# Editing an antibody against ClpS

The target is the bacterial ATP-dependent Clp protease adapter protein ClpS: MAESPTPVATPLTTETPSTSAGDGLEARVIVYNCDCHTYQQVIGLFCECIPGMTASRAFELAWKIDHHGEAVVFTGAWKQAEEIAGKLGNGGLRVAIQ

The starting antibody Fv, numbered sequentially along each chain: VH: EVQLQQSGPELVQPGASVKISCKTSGYFLEYFEMHWVKQSHGKSLEWIGGIDALDDDTSYKQSFKDKATLTVDKSSSTAYMELNSLTSEDSAVYYCATLDFFYWGQGTLVTVSA VL: DILLTQSPAILSVSPGERVSFSCRASQSVKNSLHWFQQRINGSPRLLIEYASTLQSGIPSRFSGSGSGTDFTLTINSVESEDIADYYCQQDYYTPSTFGSGTKLEIK

Here is the predicted structure of the unmutated complex.
């Protein structure tokens, strides 16, 4: 099945304390490299989906993903991270929330 | 491979100016914001400012606004920091760094002596 | 400006020991805390981004944790090549600031 091919944002789990078991509910949105998008497509998605993103910053992140395999593209509240990850995933990017 | 190659050490008198270069290779300079960092002997790292090479937009820590001037020359793929009115407090190693501080130059020692 | 206090100033351990570096911020910097290694005569080297994201090329013995004001860098089995100064950095607030540093010595 898939289910519908709709991307699924990773839900927050609080059952197991992590080494960062702080009370800050800060999340990170991580995008992983794939050969499925051009730089222009990735930059467009970042600028469209991530608040405050500039084309210059989006390019920096795309380059980092391409050469280092992944990058943190957003940090903030968990609810906002879920919205951003969902939009990026709808664009076909490989996304995780941590 | 990305490289940031800084100009060599400077021994200068108080009141002089110095211009440190940071030549980039392995990428185009306009791809990333360039940051400059000061490290005084026995002290931690201190952010001076950054420059977006695409549009030459600069930002500075307030204490360095009248001390440092950041520029870029895209044709030579080189970023510059000029330090003016040097005093002994400016004696330090100065670094350029890019891609969110992942890539660093080798550092430039500036020594201000009488 | 955000003050980052690192403690202790010097850690002296034997090879193979687990060691932890502490960084405390004067107010919450959320997850925007990063860790650097600097060997003698070397440039800083980014180890950890956003509290816990291990950077490309960094050995898996390094890990980071924490959020808000209290952060920890851990080396689970220290090797001789880990002799260095370690710095934390925040960039949640402008200007970005660095901690005072912790020197790691190997007995």

All structures and outcomes here are computed, not measured.

## Trial 1

Q: Do VH Y31N and VL E49K damage the starting interface?

A: Yes, predicted binding suffers greatly. VH Y31 lay against target F59 and W63, and VL E49 formed a salt bridge with target K64. The variant has no reliable pose, but losing an aromatic ring and setting lysine against lysine are both plausible costs.

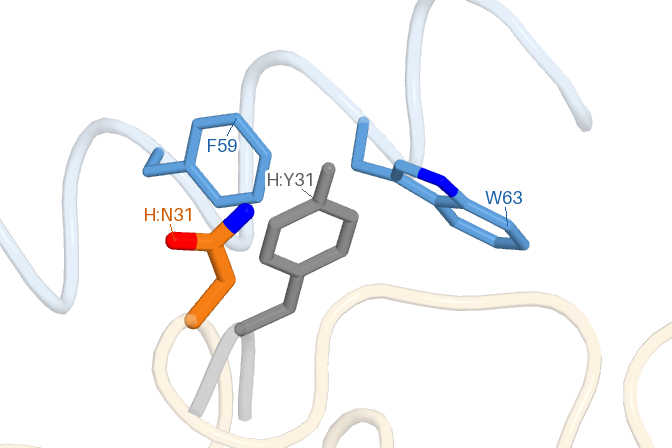
VH Y31N overlaid on the earlier pose near target F59 and W63, with the old side chain gray, the new orange and target residues blue. The close-ups each come from a single predicted structure, whose polar contacts are dashed; the discussion ignores those that don't recur across predictions.

## Trial 2

Q: Does the VH F32I, VL Y50F variant outperform the starting design?

A: No, it is predicted to underperform. VH F32 touched target E60 and W63, while VL Y50 met target R28, V72 and T75. With no dependable new pose, the cause is unclear.

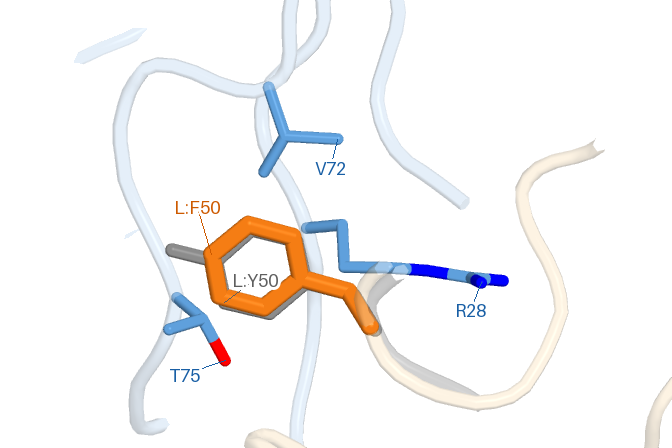
VL Y50F overlaid on the earlier pose near target R28, V72 and T75.

## Trial 3

Q: Are VH F32M and VL N31L likely to strengthen binding?

A: Yes, likely. The flexible methionine in CDR-H1 keeps contact with target E60 and W63. The leucine in CDR-L1 gives up a hydrogen bond to target E26's backbone but rests against E26, A27 and R28, and that broader fit may help. Both edits carry forward.

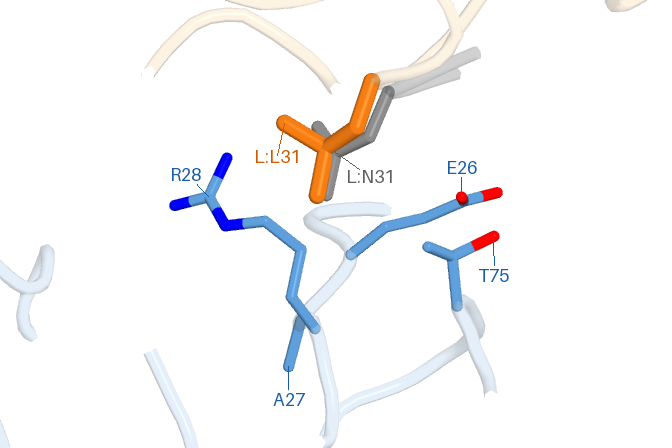
VL N31L beside target E26, A27 and R28.

## Trial 4

Q: Would VL S52D and VL T53L hurt binding?

A: No, they are predicted to help. In CDR-L2, aspartate turns a hydrogen bond with target R28 into a salt bridge, and position 53 moves from target V72 to R28. Pairing the arginine's charge while covering its hydrocarbon stem may outweigh the packing that VL L31 and Y50 lose there. Both edits stay.

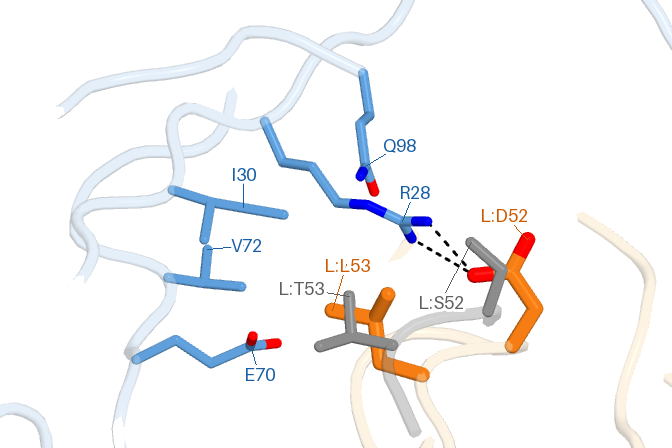
VL S52D and T53L near target R28 and V72.

## Trial 5

Q: Should VH L99A with VH F102L count as a gain in binding?

A: No, it is a predicted loss. In CDR-H3, L99 touched target E60, W63 and K64, whereas alanine only grazes E60. L102 still meets target H68, but VH D100 loses its salt bridges to target R57 and K64, suggesting a less well supported loop.

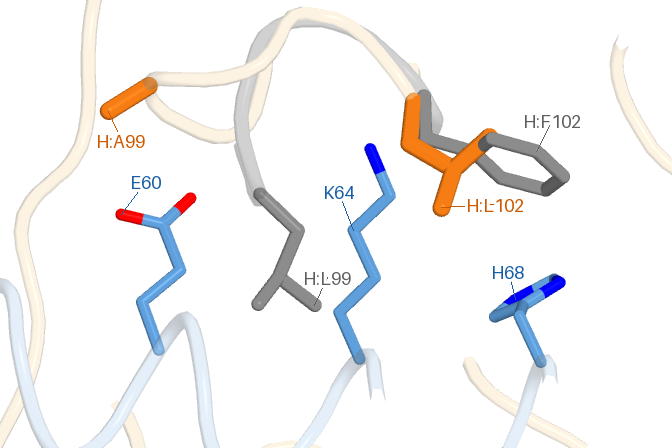
VH L99A and F102L near target E60, K64 and H68, with the old binder overlaid on the new pose.

## Trial 6

Q: After VH L54F and VL L53F, is binding tighter or looser?

A: Much looser, the prediction says. VH position 54 keeps touching target S56, but VL position 53 leaves target R28 for E70. The ring may fit poorly where leucine covered the arginine.

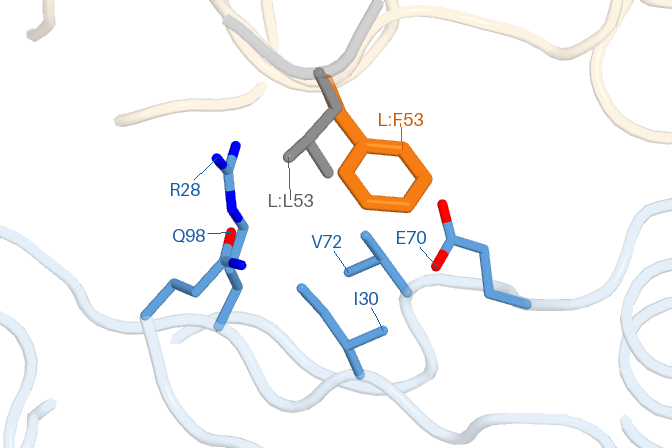
VL L53F near target R28 and E70.

## Trial 7

Q: Do VH F102A and VL L31G damage the interface?

A: Yes, binding likely suffers. Alanine hardly reaches target H68, where phenylalanine rested, and glycine loses leucine's contact with target E26. Both edits strip away surface that probably helped.

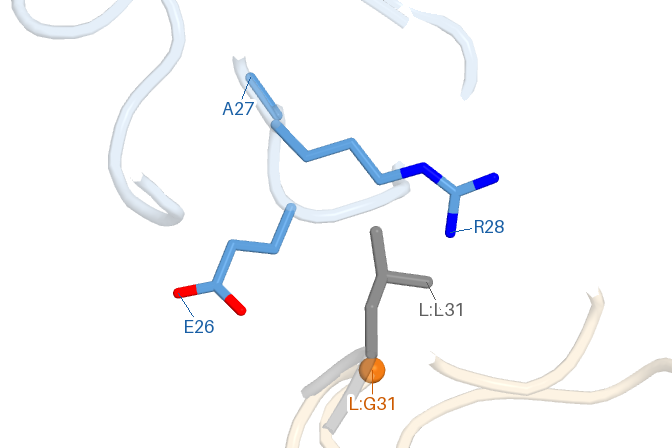
VL L31G near target E26, A27 and R28.

## Trial 8

Q: Does the VH D52F, VH L99Y variant beat the best design so far?

A: No, it is expected to bind less well. F52 trades a hydrogen bond to target S56 for packing, while Y99 keeps leucine's contacts and adds a hydrogen bond to target E60's backbone. However, the pose shifts and VH D100 loses target R57, so the rings may be too bulky.

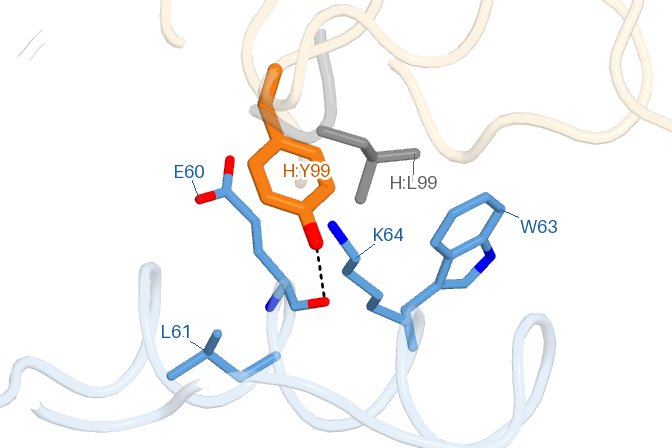
VH L99Y beside target E60, W63 and K64.

## Trial 9

Q: Are VH F102A and VL L53Y likely to strengthen binding?

A: No, they probably weaken it greatly. Alanine loses target H68. Tyrosine leaves target R28 for I30, E70 and V72, even hydrogen bonding to E70. This falls further than trial 7, which shares F102A, again casting suspicion on a ring at VL 53.

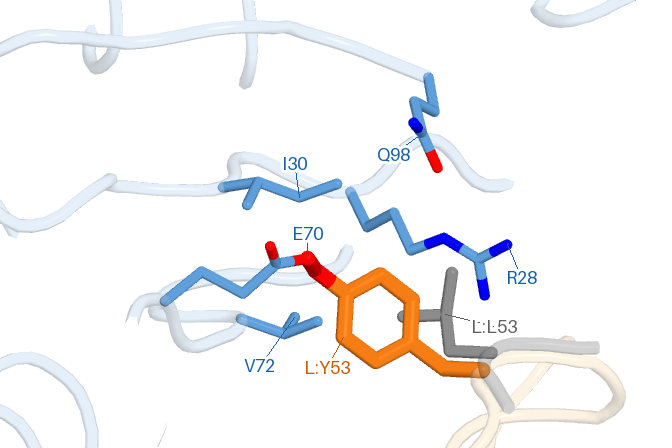
VL L53Y near target R28, I30, E70 and V72.

## Trial 10

Q: Would VH M32N, L54F and Y103S, plus VL Y50D, hurt binding?

A: Yes, they are predicted to hurt badly. VH M32 and Y103 flanked target W63, VH L54 touched target S56, and VL Y50 covered target V72 and T75. Three edits replace largely nonpolar surface with small polar groups, but no trustworthy pose emerges to show which matters.

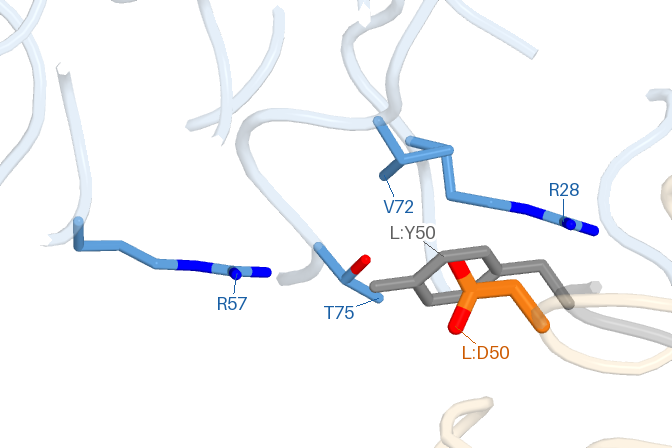
VL Y50D near target R28, V72 and T75.

## Trial 11

Q: Do VH M32R, L54S, D100W and Y103L add up to a gain in binding?

A: No, to a large predicted loss. Tryptophan cannot replace D100's salt bridges to target R57 and K64, and arginine puts charge where M32 met target F59 and W63. The pose is too uncertain to test either explanation.

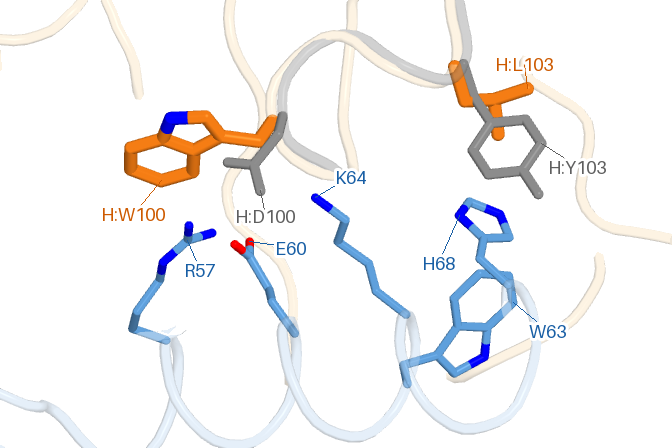
VH D100W and Y103L overlaid on the earlier pose near target R57, W63, K64 and H68.

## Trial 12

Q: After VH D100S and VL L31N, E49D and D52I, is binding tighter or looser?

A: Looser, in the prediction. VL D49 keeps the salt bridge to target K64, and VL N31 hydrogen bonds to target E26 and R28. But VH S100 offers only a hydrogen bond to target R57, and VL I52 merely touches R28. Three salt bridges disappear, plausibly outweighing the new bonds.

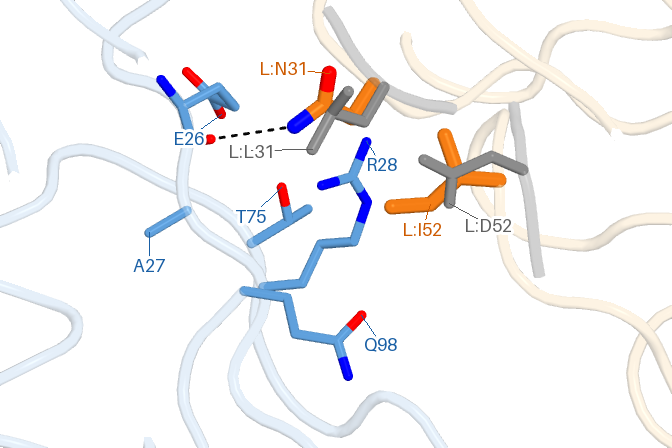
VL L31N and D52I near target E26 and R28.

## Trial 13

Q: Do VH E33N and F102E, with VL S32N and Y92R, damage the interface?

A: No, they likely benefit binding. VH N33 removes a negative charge beside target E60 and hydrogen bonds to both E60 and S56. VH E102 hydrogen bonds to target H68, which VH Y103 releases. VL N32 turns a glancing contact with target T75 into a hydrogen bond, and VL position 92, previously without a steady partner, forms a salt bridge to target E26. Better polar matching is the likely reason, though no edit is isolated. All four carry forward.

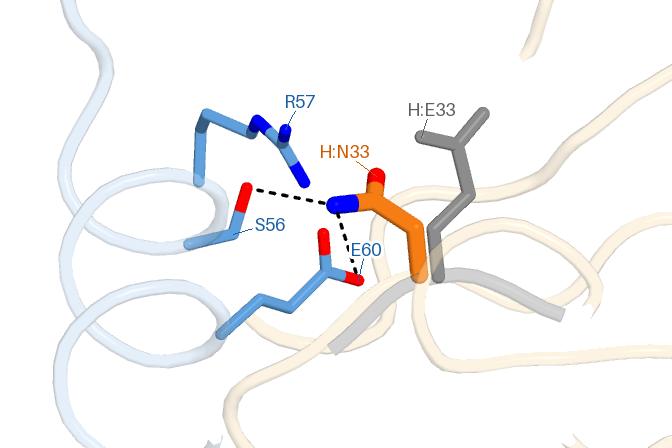
VH E33N beside target S56, R57 and E60.

## Trial 14

Q: Does VH Y27W, L54I and Y103K with VL Y50W outperform the best design so far?

A: No, it is predicted to underperform. The last three edits keep their target partners, but VH position 27 moves from target W63 to Y39. The pose shifts, and VH V2 and F28 also lose W63, suggesting that uncovering this tryptophan is costly.

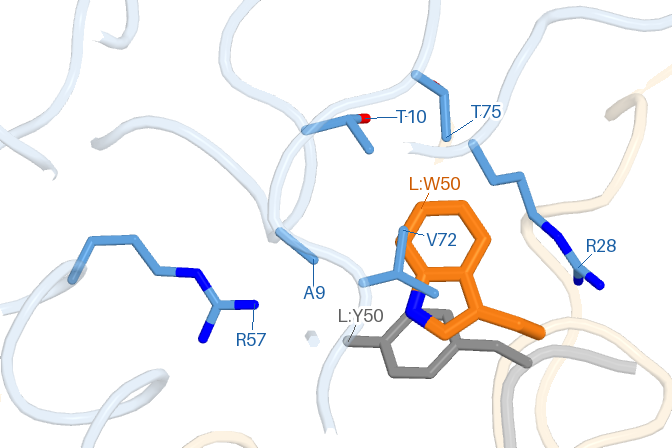
VL Y50W near target R28, V72 and T75.

## Trial 15

Q: Are VH Y31L and VH M32N likely to strengthen binding?

A: No, they probably weaken it sharply. Both positions still touch target F59, but N32 lacks methionine's contact with target W63, which VH F28 also loses. A short polar side chain seems ill suited to this aromatic patch, though Y31L may contribute.

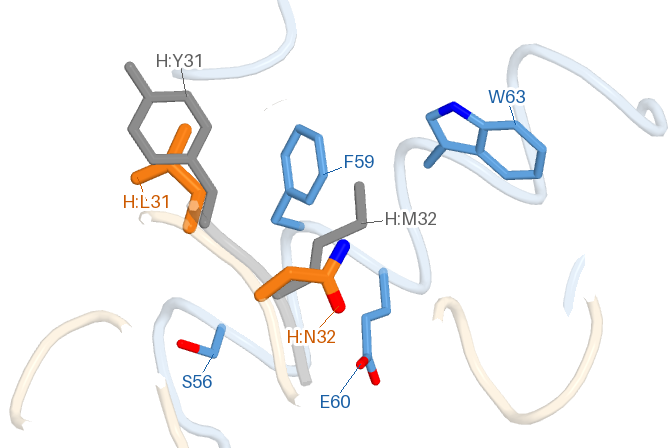
VH Y31L and M32N near target F59, E60 and W63.

## Trial 16

Q: Would VH F28W and L99Y, with VL S28Y and L53Y, hurt binding?

A: Yes, severely, by prediction. VH W28 adds target Y39, and VL Y28 gains a hydrogen bond to target E26. However, VH position 99 loses target W63, VL position 53 again leaves target R28, and VL R92 loses its salt bridge to E26. The larger rings may displace more useful contacts than they add.

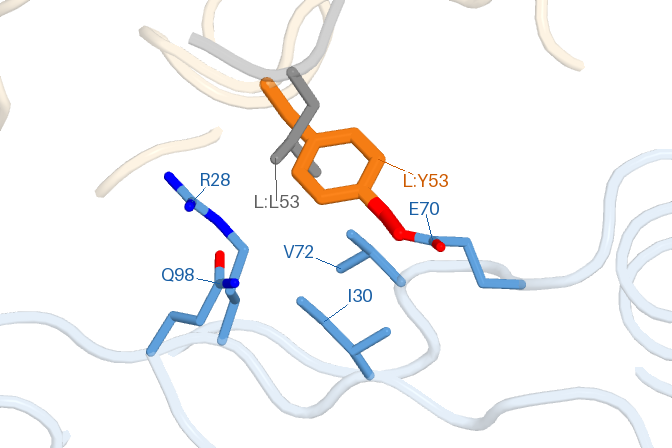
VL L53Y near target R28, I30 and E70.

## What ClpS wants from a binder

The best design overall comes from trial 13 and is predicted to bind far better than the start: VH: EVQLQQSGPELVQPGASVKISCKTSGYFLEYMNMHWVKQSHGKSLEWIGGIDALDDDTSYKQSFKDKATLTVDKSSSTAYMELNSLTSEDSAVYYCATLDFEYWGQGTLVTVSA VL: DILLTQSPAILSVSPGERVSFSCRASQSVKLNLHWFQQRINGSPRLLIEYADLLQSGIPSRFSGSGSGTDFTLTINSVESEDIADYYCQQDRYTPSTFGSGTKLEIK

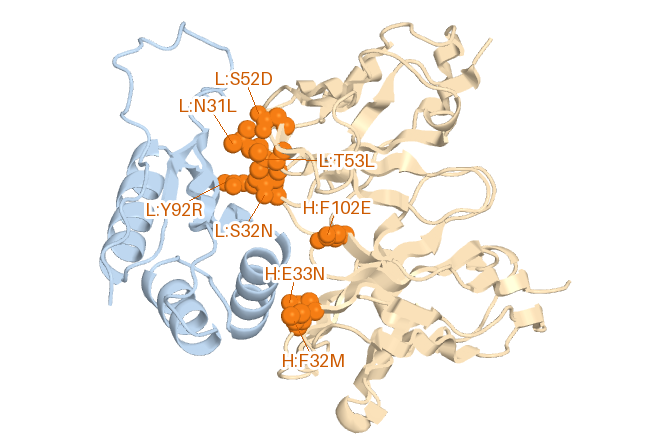
The final complex, with the target pale blue, the binder pale orange and side chains changed from the start as orange spheres.

The predictions favor nonpolar cover over target F59 and W63, supplied by VH Y27, F28, Y31, M32, L99 and Y103. Nearby, they favor neutral VH N33 beside target E60, VH D52 hydrogen bonding to target S56, and VH E102 at target H68.

Charges do best paired: VH D100 with target R57 and K64, VL E49 with K64, VL D52 with target R28, and VL R92 with target E26. Leucines at VL 31 and 53 flank R28, while VL Y50 and N32 meet target T75.

The predictions argue against rings at VL 53, alanine or tyrosine at VH 99, asparagine at VH 32, and removing salt bridges. Since every edit came with others, these are patterns rather than isolated effects.